# Reading a Nanobody Interface on a Phosphohydrolase

A single helical glutamate on our target, a phosphohydrolase from Chloroflexota, hydrogen-bonds with a run of residues in the starting nanobody. All structures and binding effects here are computed estimates that experiments would have to confirm.

Target: MTTVERMGMSCAPDFEGAKQYAFDRLERELDEKLTYHSIAHTRDDVLPAVERLAHHVGITGERLLLLKTAAVFHDLGFVENTEGHDHESRSARIVREVLPNFGYTTEQINTICRLIMATKVPQQPEDLLESLLVDADLDSLGRSDYFTVSGNLRRELSNFGIVHSDLEWYQWQLEFLSMHDYFSEAARELRDHGKQHNINIVSKILAQLSST

Starting nanobody: QVQLQESGGGLVQAGGSLRLSCAASGGRQRGFLRGWFRQAPGKEREFVAASGNITGITYYADSVRGRFTISRDNAKNTVYLEMNSLKPEDTAVYYCAATNSTEFFEHGPEDYFFWGQGTQVTVSS

A model of the two together, with the target as the first chain:
């Protein structure tokens, strides 16, 4: 066995290398105005959520590897430009260009791209892995840090010239929370309670704003 | 699947009024933002107005602000467009549309995922 064969490592995917590649690009290349679609969204929100959901349903091995890889790459299209429209397609293209260098097979890459494309609205996941990634992408709606995370989105929109009054913002947040449903039983079990709590808080804020 | 059914189109003289209705049925109906687009001959489909599902929030294109009013009757799962002070340039096919987008959008046709068949509104001079 040669040093080149060991360094090639084509017989098993190098998830840690692929993750480091993606995080390095997100850290260095994302526009600073993207306060929601940031490295923190991928590294500290979506990836942990995918791991949590996968654990809940007993997904391990290769399916977990592909799901985590999709989570890591799902927003990488934002490094190319700040346009939200079609960023999923840009992410999938980067996956196809990059992941062969990390030992992923064509079939594995096709699955990762399919998972990433499932996050595009309207969300219509067709299997369990797609549902878990789609739900993980919006895990924060059911969490106690919802207002911090949605505040990052409000700031991002403002950085690009879209400014809301408090009334407009919380009206939109209530509509958004109401339009959303988690697709997987795992996400519903883990997050429906927290989402309802957040809905109740937003409703109280709106009632106070309307009485002034 | 969400299904949208428009009614209320027709012929009206300039300065007149019409009310369009859009009833929704089937599928998952909760959380849908619903509104109206229109398409004049030789033009692209353009946003007219939309109404939030839960709040009283409304959105209007500048070309209709002050003349058109969107409202919702949740008991009938119906959205209305009251069109007043109609002009010949309001002549178009009016489409009911709905979206459950989880991302912010600027009310382009690509942001709406469910569409009615359209109803003709003709404003004569």
């Amino acid at each position: 066995m040669t040093t080149v064969e060991r360094m090639g490592m084509s017989c098993a995917p190098d998830f840690e290398g692929a993750k480091q590649y993606a995080f390095d690009r997100l850290e260095r290349e994302l526009d600073e105005k993207l306060t929601y679609h940031s490295i923190a969204h991928t590294r500290d929100d979506v990836l942990p959520a995918v791991e949590r959901l996968a654990h809940h349903v007993g997904i391990t091995g290769e399916r977990l590897l592909l799901l985590k890889t999709a989570a890591v790459f799902h927003d990488l299209g934002f490094v190319e430009n700040t346009e939200g429209h079609d960023h999923e397609s840009r992410s999938a293209r980067i996956v196809r260009e990059v992941l062969p260098n990390f030992g992923y097979t064509t079939e594995q890459i096709n699955t990762i791209c399919r998972l990433i494309m499932a996050t595009k609205v309207p969300q219509q996941p067709e299997d369990l892995l797609e549902s878990l990634l789609v739900d993980a992408d919006l895990d924060s709606l059911g969490r106690s840090d919802y207002f911090t995370v949605s505040g990052n989105l409000r700031r991002e929109l403002s950085n690009f010239g879209i400014v809301h009054s408090d009334l407009e913002w919380y009206q939109w947040q209530l509509e958004f929370l109401s339009m959303h449903d988690y697709f997987s039983e795992a996400a519903r079990e883990l997050r429906d309670h927290g989402k309802q709590h957040n809905i109740n808080i937003v409703s109280k804020i709106l009632a106070q704003l309307s009485s002034t | 699947q969400v299904q949208l059914q428009e009614s209320g189109g027709g012929l009206v003289q300039a300065g007149g009024s019409l009310r369009l209705s859009c009833a929704a049925s089937g599928g998952r109906q909760r959380g849908f933002l619903r509104g109206w687009f229109r398409q004049a001959p030789g033009k692209e489909r353009e946003f007219v107005a939309a109404s939030g599902n839960i709040t009283g929030i409304t959105y209007y294109a500048d070309s209709v602000r002050g003349r058109f009013t969107i409202s919702r009757d949740n008991a009938k799962n119906t959205v209305y467009l009251e069109m007043n002070s109609l002009k010949p340039e309001d002549t178009a096919v009016y489409y009911c549309a709905a979206t459950n987008s989880t991302e912010f959008f600027e009310h382009g046709p690509e942001d709406y995922f469910f569409w009615g068949q359209g109803t003709q509104v003709t404003v004569s001079s």

Numbering is sequential along each chain, not an antibody scheme. That glutamate, Glu175, meets the binder's CDR2 loop, while CDR1 reaches the target's Asp181 and CDR3 covers largely hydrophobic surface. Each candidate edits the parent, the best binder so far.

## Alanine in place of Gly52, aspartate in place of Asn100

Can you tell me whether binding gets worse or better?

Result: Worse, most likely. Gly52 grazes the target's Glu175, and Asn100 its Pro122 and Met179. The candidate finds no reliable pose, perhaps from crowding or from charge beside nonpolar residues.

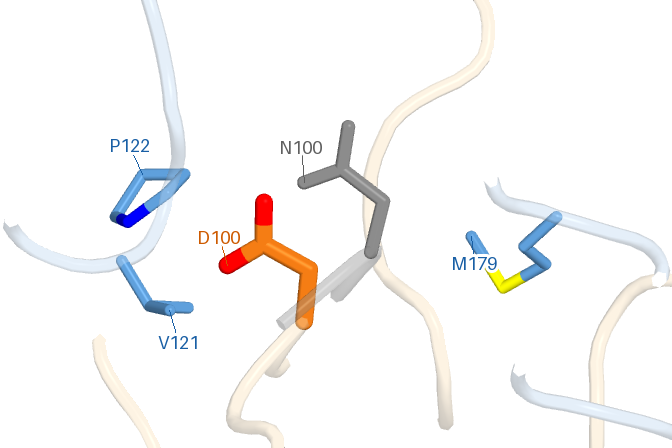
Aspartate (orange) in place of Asn100 (gray), with target Val121, Pro122 and Met179 (blue). Throughout, dashed lines are the polar contacts of just the one model drawn; some don't hold up in repeat predictions, and the text doesn't count them.

## Tyrosine in place of Arg30, glutamine in place of Phe32

Should we expect these CDR1 edits to boost binding?

Result: No, expect a steep decline. Tyrosine cannot reproduce Arg30's salt bridge with the target's Asp181, while Phe32, lacking steady target contact, may support the loop. No convincing pose emerges.

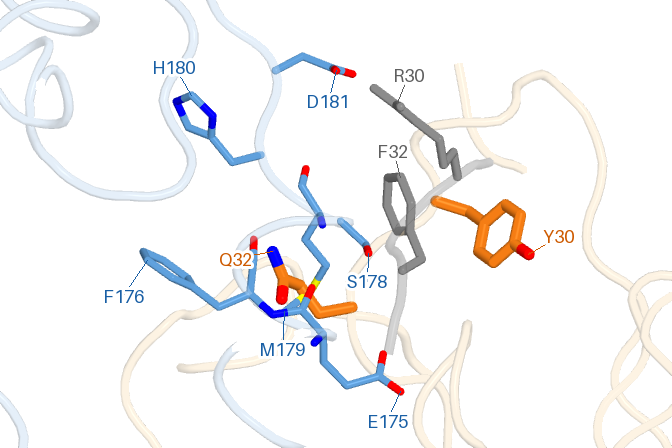
Tyrosine and glutamine in place of Arg30 and Phe32, overlaid on the parent's pose near target Met179 and Asp181.

## Glutamine in place of Phe113

Is this candidate worse at binding than the parent?

Result: Yes, it is predicted to be worse. In CDR3, Phe113 rests against the target's Val121 and Pro122. Polar glutamine probably suits that greasy patch poorly, and the pose becomes uncertain.

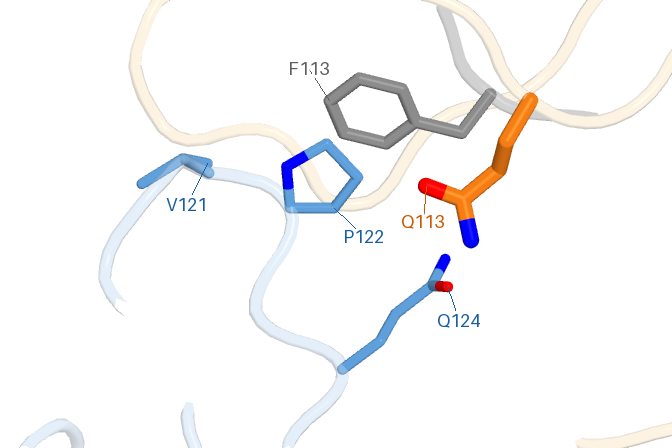
Glutamine in place of Phe113, near target Val121 and Pro122.

## Leucine in place of Gly52, alanine in place of Ile57

Does binding get worse or better with this CDR2 pair?

Result: Worse, most likely. Leucine adds bulk beside the target's Glu175, while alanine trims the side chain lying against its Gln171. Either could explain the unsettled pose.

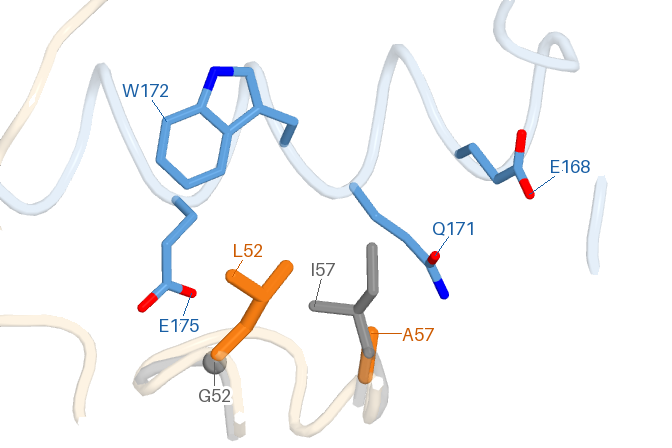
Leucine and alanine in place of Gly52 and Ile57, near target Gln171 and Glu175.

## Glutamine in place of Asn100, proline in place of Phe113

Should we expect a boost here?

Result: No, expect a decline. Asn100 makes only glancing contact, but proline removes the aromatic ring from the target's Val121 and Pro122 and constrains the backbone. That may be why no dependable pose appears.

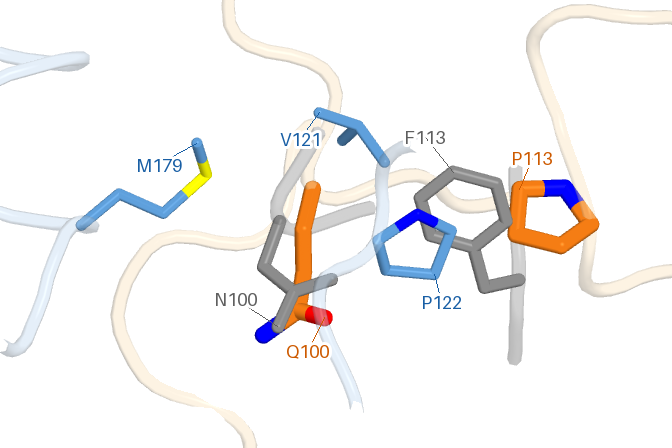
Glutamine and proline in place of Asn100 and Phe113, near target Pro122 and Met179.

## Arginine in place of both Gln29 and Thr102

Is this candidate a worse binder than the parent?

Result: No, it is predicted to be better, and becomes the parent. Thr102 lies against the target's Phe176; the longer arginine also reaches its Leu153. Position 29 has no steady contact before or after, though its contribution cannot be excluded. The gain comes despite Arg30 losing its salt bridge and Phe104 leaving the target's Trp172.

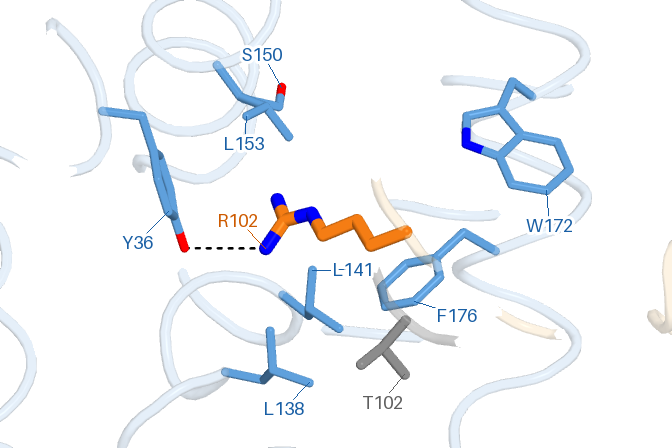
Arginine in place of Thr102, near target Leu153 and Phe176.

## Glycine in place of Asp111, leucine in place of Phe113

Can you tell me which way binding moves?

Result: It worsens, most likely. Glycine gives up Asp111's hydrogen bond to the target's His85. Leucine keeps the target's Pro122 but trades its Val121 for Gln124, and Arg102 slips off target Leu153. Any of these losses could matter.

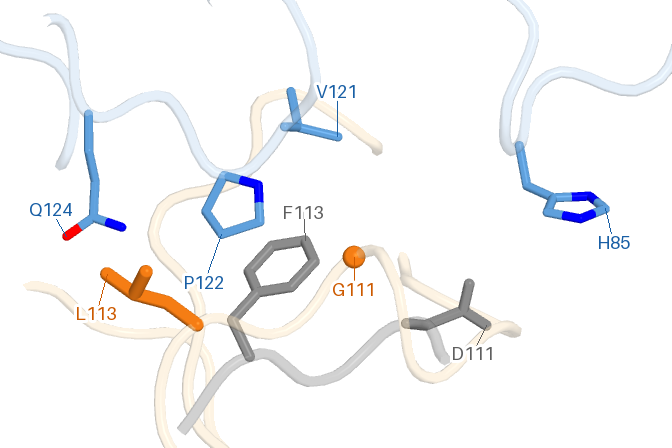
Glycine and leucine in place of Asp111 and Phe113, near target His85 and Pro122.

## Serine in place of Thr55, leucine in place of Phe113

Should we expect these edits to strengthen binding?

Result: No, expect a large decline. Thr55 hydrogen-bonds to the target's Glu175 and nestles against its Gln171 and Leu174. Serine keeps the hydroxyl but lacks the methyl, and Phe113's ring goes too. Poorer packing may explain the uncertain pose.

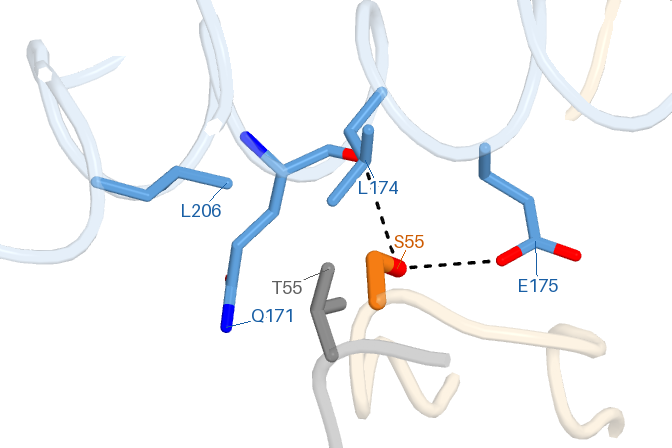
Serine in place of Thr55, near target Gln171, Leu174 and Glu175.

## Serine in place of Thr99, valine in place of Phe113

Does this candidate bind worse than the parent?

Result: Yes, far worse by prediction, with no trustworthy pose. Thr99 only brushes the target's Met179. Valine may be too short to cover the target's Val121 and Pro122, though the edits are not separated.

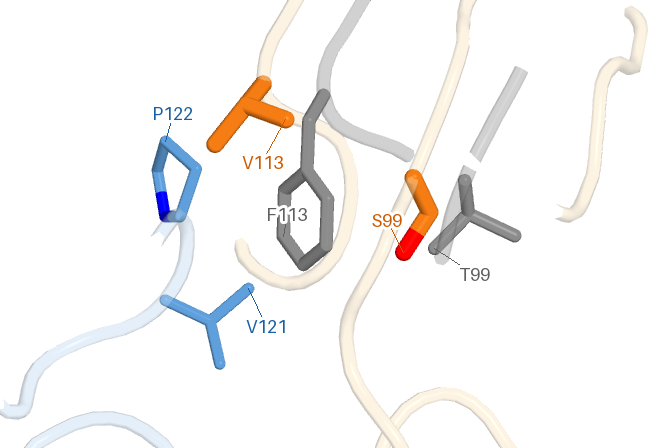
Serine and valine in place of Thr99 and Phe113, near target Val121 and Pro122.

## Glutamate in place of Phe105

Does binding get worse or better with this CDR3 edit?

Result: Much worse, most likely, and no clear pose remains. Phe105 only skims the target's Trp172, so contacts hardly explain the drop. A charge may be unwelcome in these hydrophobic surroundings.

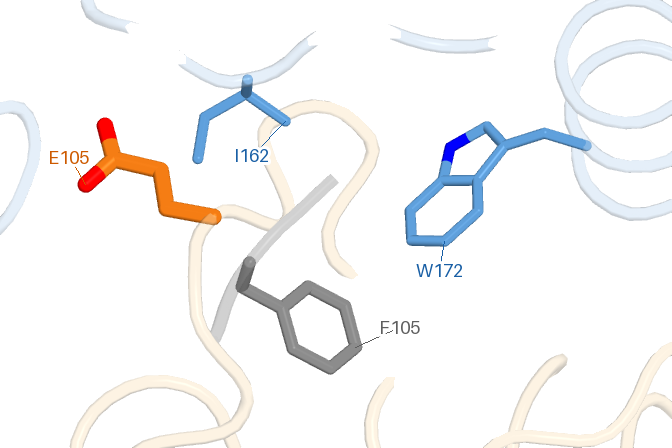
Glutamate in place of Phe105, near target Ile162 and Trp172.

## Arginine in place of Asn53, leucine in place of Phe113

Should we expect tighter binding?

Result: No, expect a sharp decline. Asn53 makes a backbone hydrogen bond to the target's Glu175, which bulky arginine might disturb, and Phe113's ring is again missing. The candidate cannot be placed reliably.

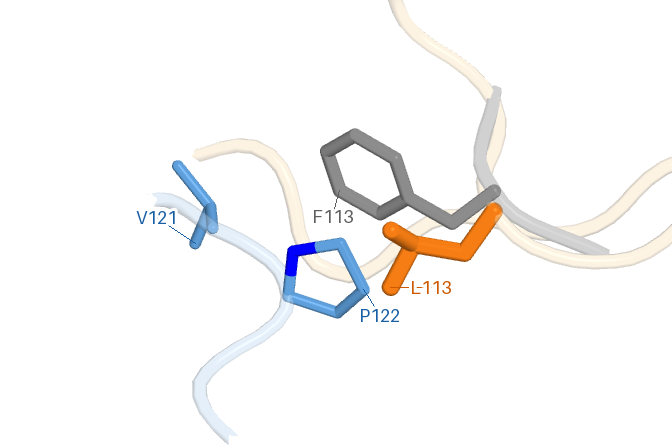
Leucine in place of Phe113, overlaid on the parent's pose near target Val121 and Pro122.

## Tyrosine in place of Thr55, lysine in place of Arg102

Is this candidate worse than the parent?

Result: Yes, predicted binding is far worse, and the pose is unresolved. Tyrosine may not fit beside the target's Glu175, and lysine, though still positive, may pack differently against its Leu153 and Phe176.

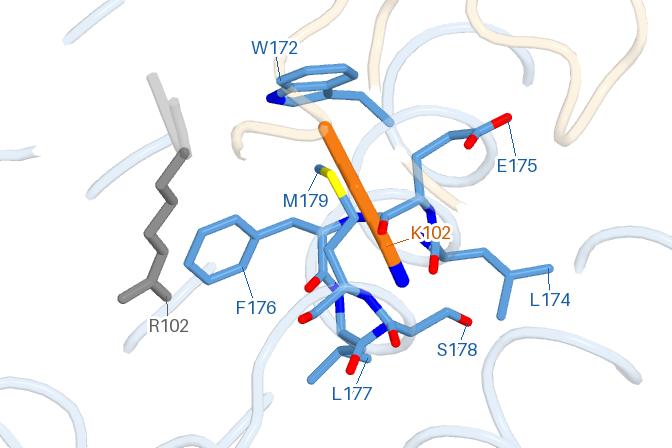
Lysine in place of Arg102, overlaid on the parent's pose near target Trp172 and Phe176.

## Alanine in place of Ile57

Can you tell me whether this edit alone makes binding worse or better?

Result: Most likely neither, so the parent stays. Contact with the target's Gln171 fades, but Arg30 and Phe104 regain its Asp181 and Trp172. This points to Leu52 as the earlier problem, although that parent differs.

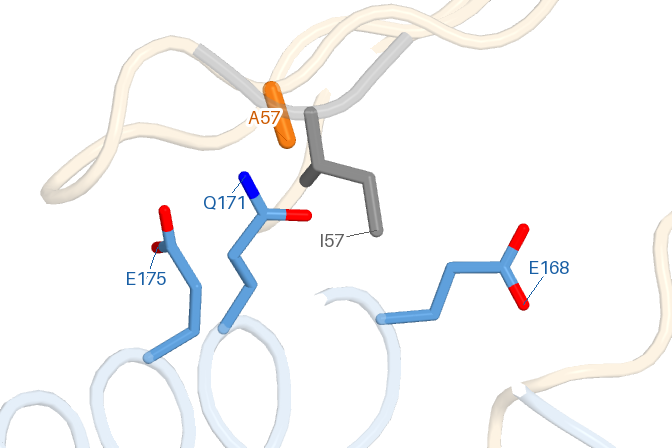
Alanine in place of Ile57, near target Gln171 and Glu175.

## Lysine in place of Gly56

Should we expect this edit to boost binding?

Result: Yes, a boost is likely, and lysine carries forward. Glycine grazes the target's Glu175, and lysine merely grazes its Gln171. The benefit may be indirect: Phe104 now meets the target's Trp172 and Met179, and Phe105 its Leu157.

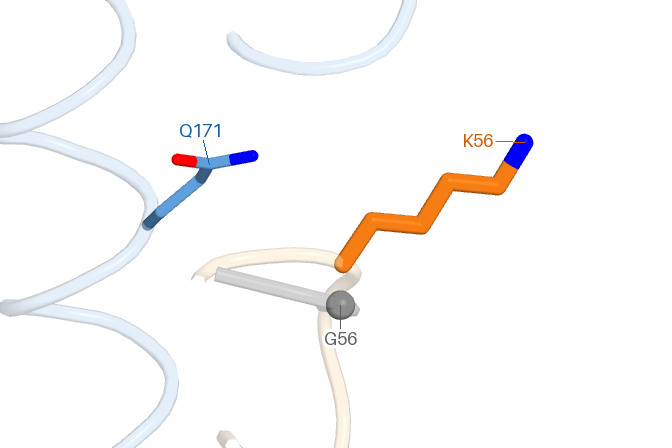
Lysine in place of Gly56, near target Gln171.

## Valine in place of Ile54, methionine in place of Glu103

Is this candidate worse at binding than the parent?

Result: No, it is predicted to be better, and both edits stay. Valine preserves isoleucine's contacts with the target's Leu174, Glu175 and Ser178. Glu103 has no steady partner, whereas nonpolar methionine lies against the target's Trp172, a plausible but unisolated source of the gain. The binder's Glu110 loses contact with target His85.

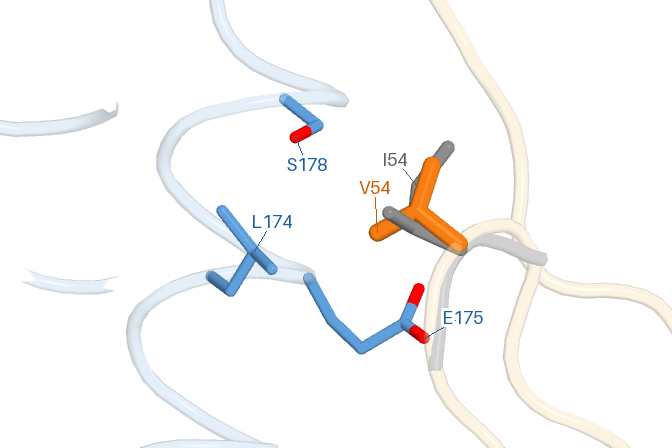
Valine in place of Ile54, near target Leu174, Glu175 and Ser178.

## What does this target want?

The best design, predicted to bind far better than the start, carries Arg29, Val54, Lys56, Arg102 and Met103. Its modelled interface is moderately confident.

Final nanobody: QVQLQESGGGLVQAGGSLRLSCAASGGRRRGFLRGWFRQAPGKEREFVAASGNVTKITYYADSVRGRFTISRDNAKNTVYLEMNSLKPEDTAVYYCAATNSRMFFEHGPEDYFFWGQGTQVTVSS

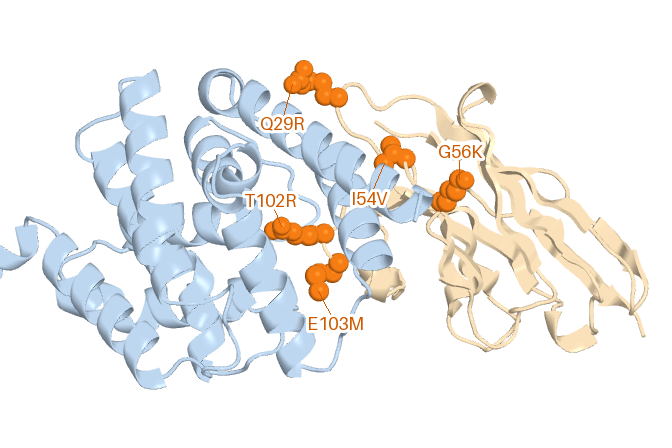
The final complex, with the target pale blue, the binder pale orange and changed side chains as orange spheres.

The predictions favor compact residues at binder positions 53 to 55, hydrogen-bonding to the target's Glu175, with lysine at 56. In CDR1, arginines suit the acidic surface: Arg29 ends up forming salt bridges with the target's Asp181 and Asp192.

In CDR3, they favor a long arginine at 102, reaching the target's Leu153, Phe176 and Tyr36, and hydrophobic side chains at 103 to 105 around its Trp172. Asp111 supplies a hydrogen bond to the target's His85, and aromatic Phe113 covers its Val121 and Pro122.

They disfavor glutamate at 105 and every candidate replacing Phe113, though only glutamine is tested alone there. Added bulk at 52, 53 or 55 also looks risky, on the weaker evidence of paired edits.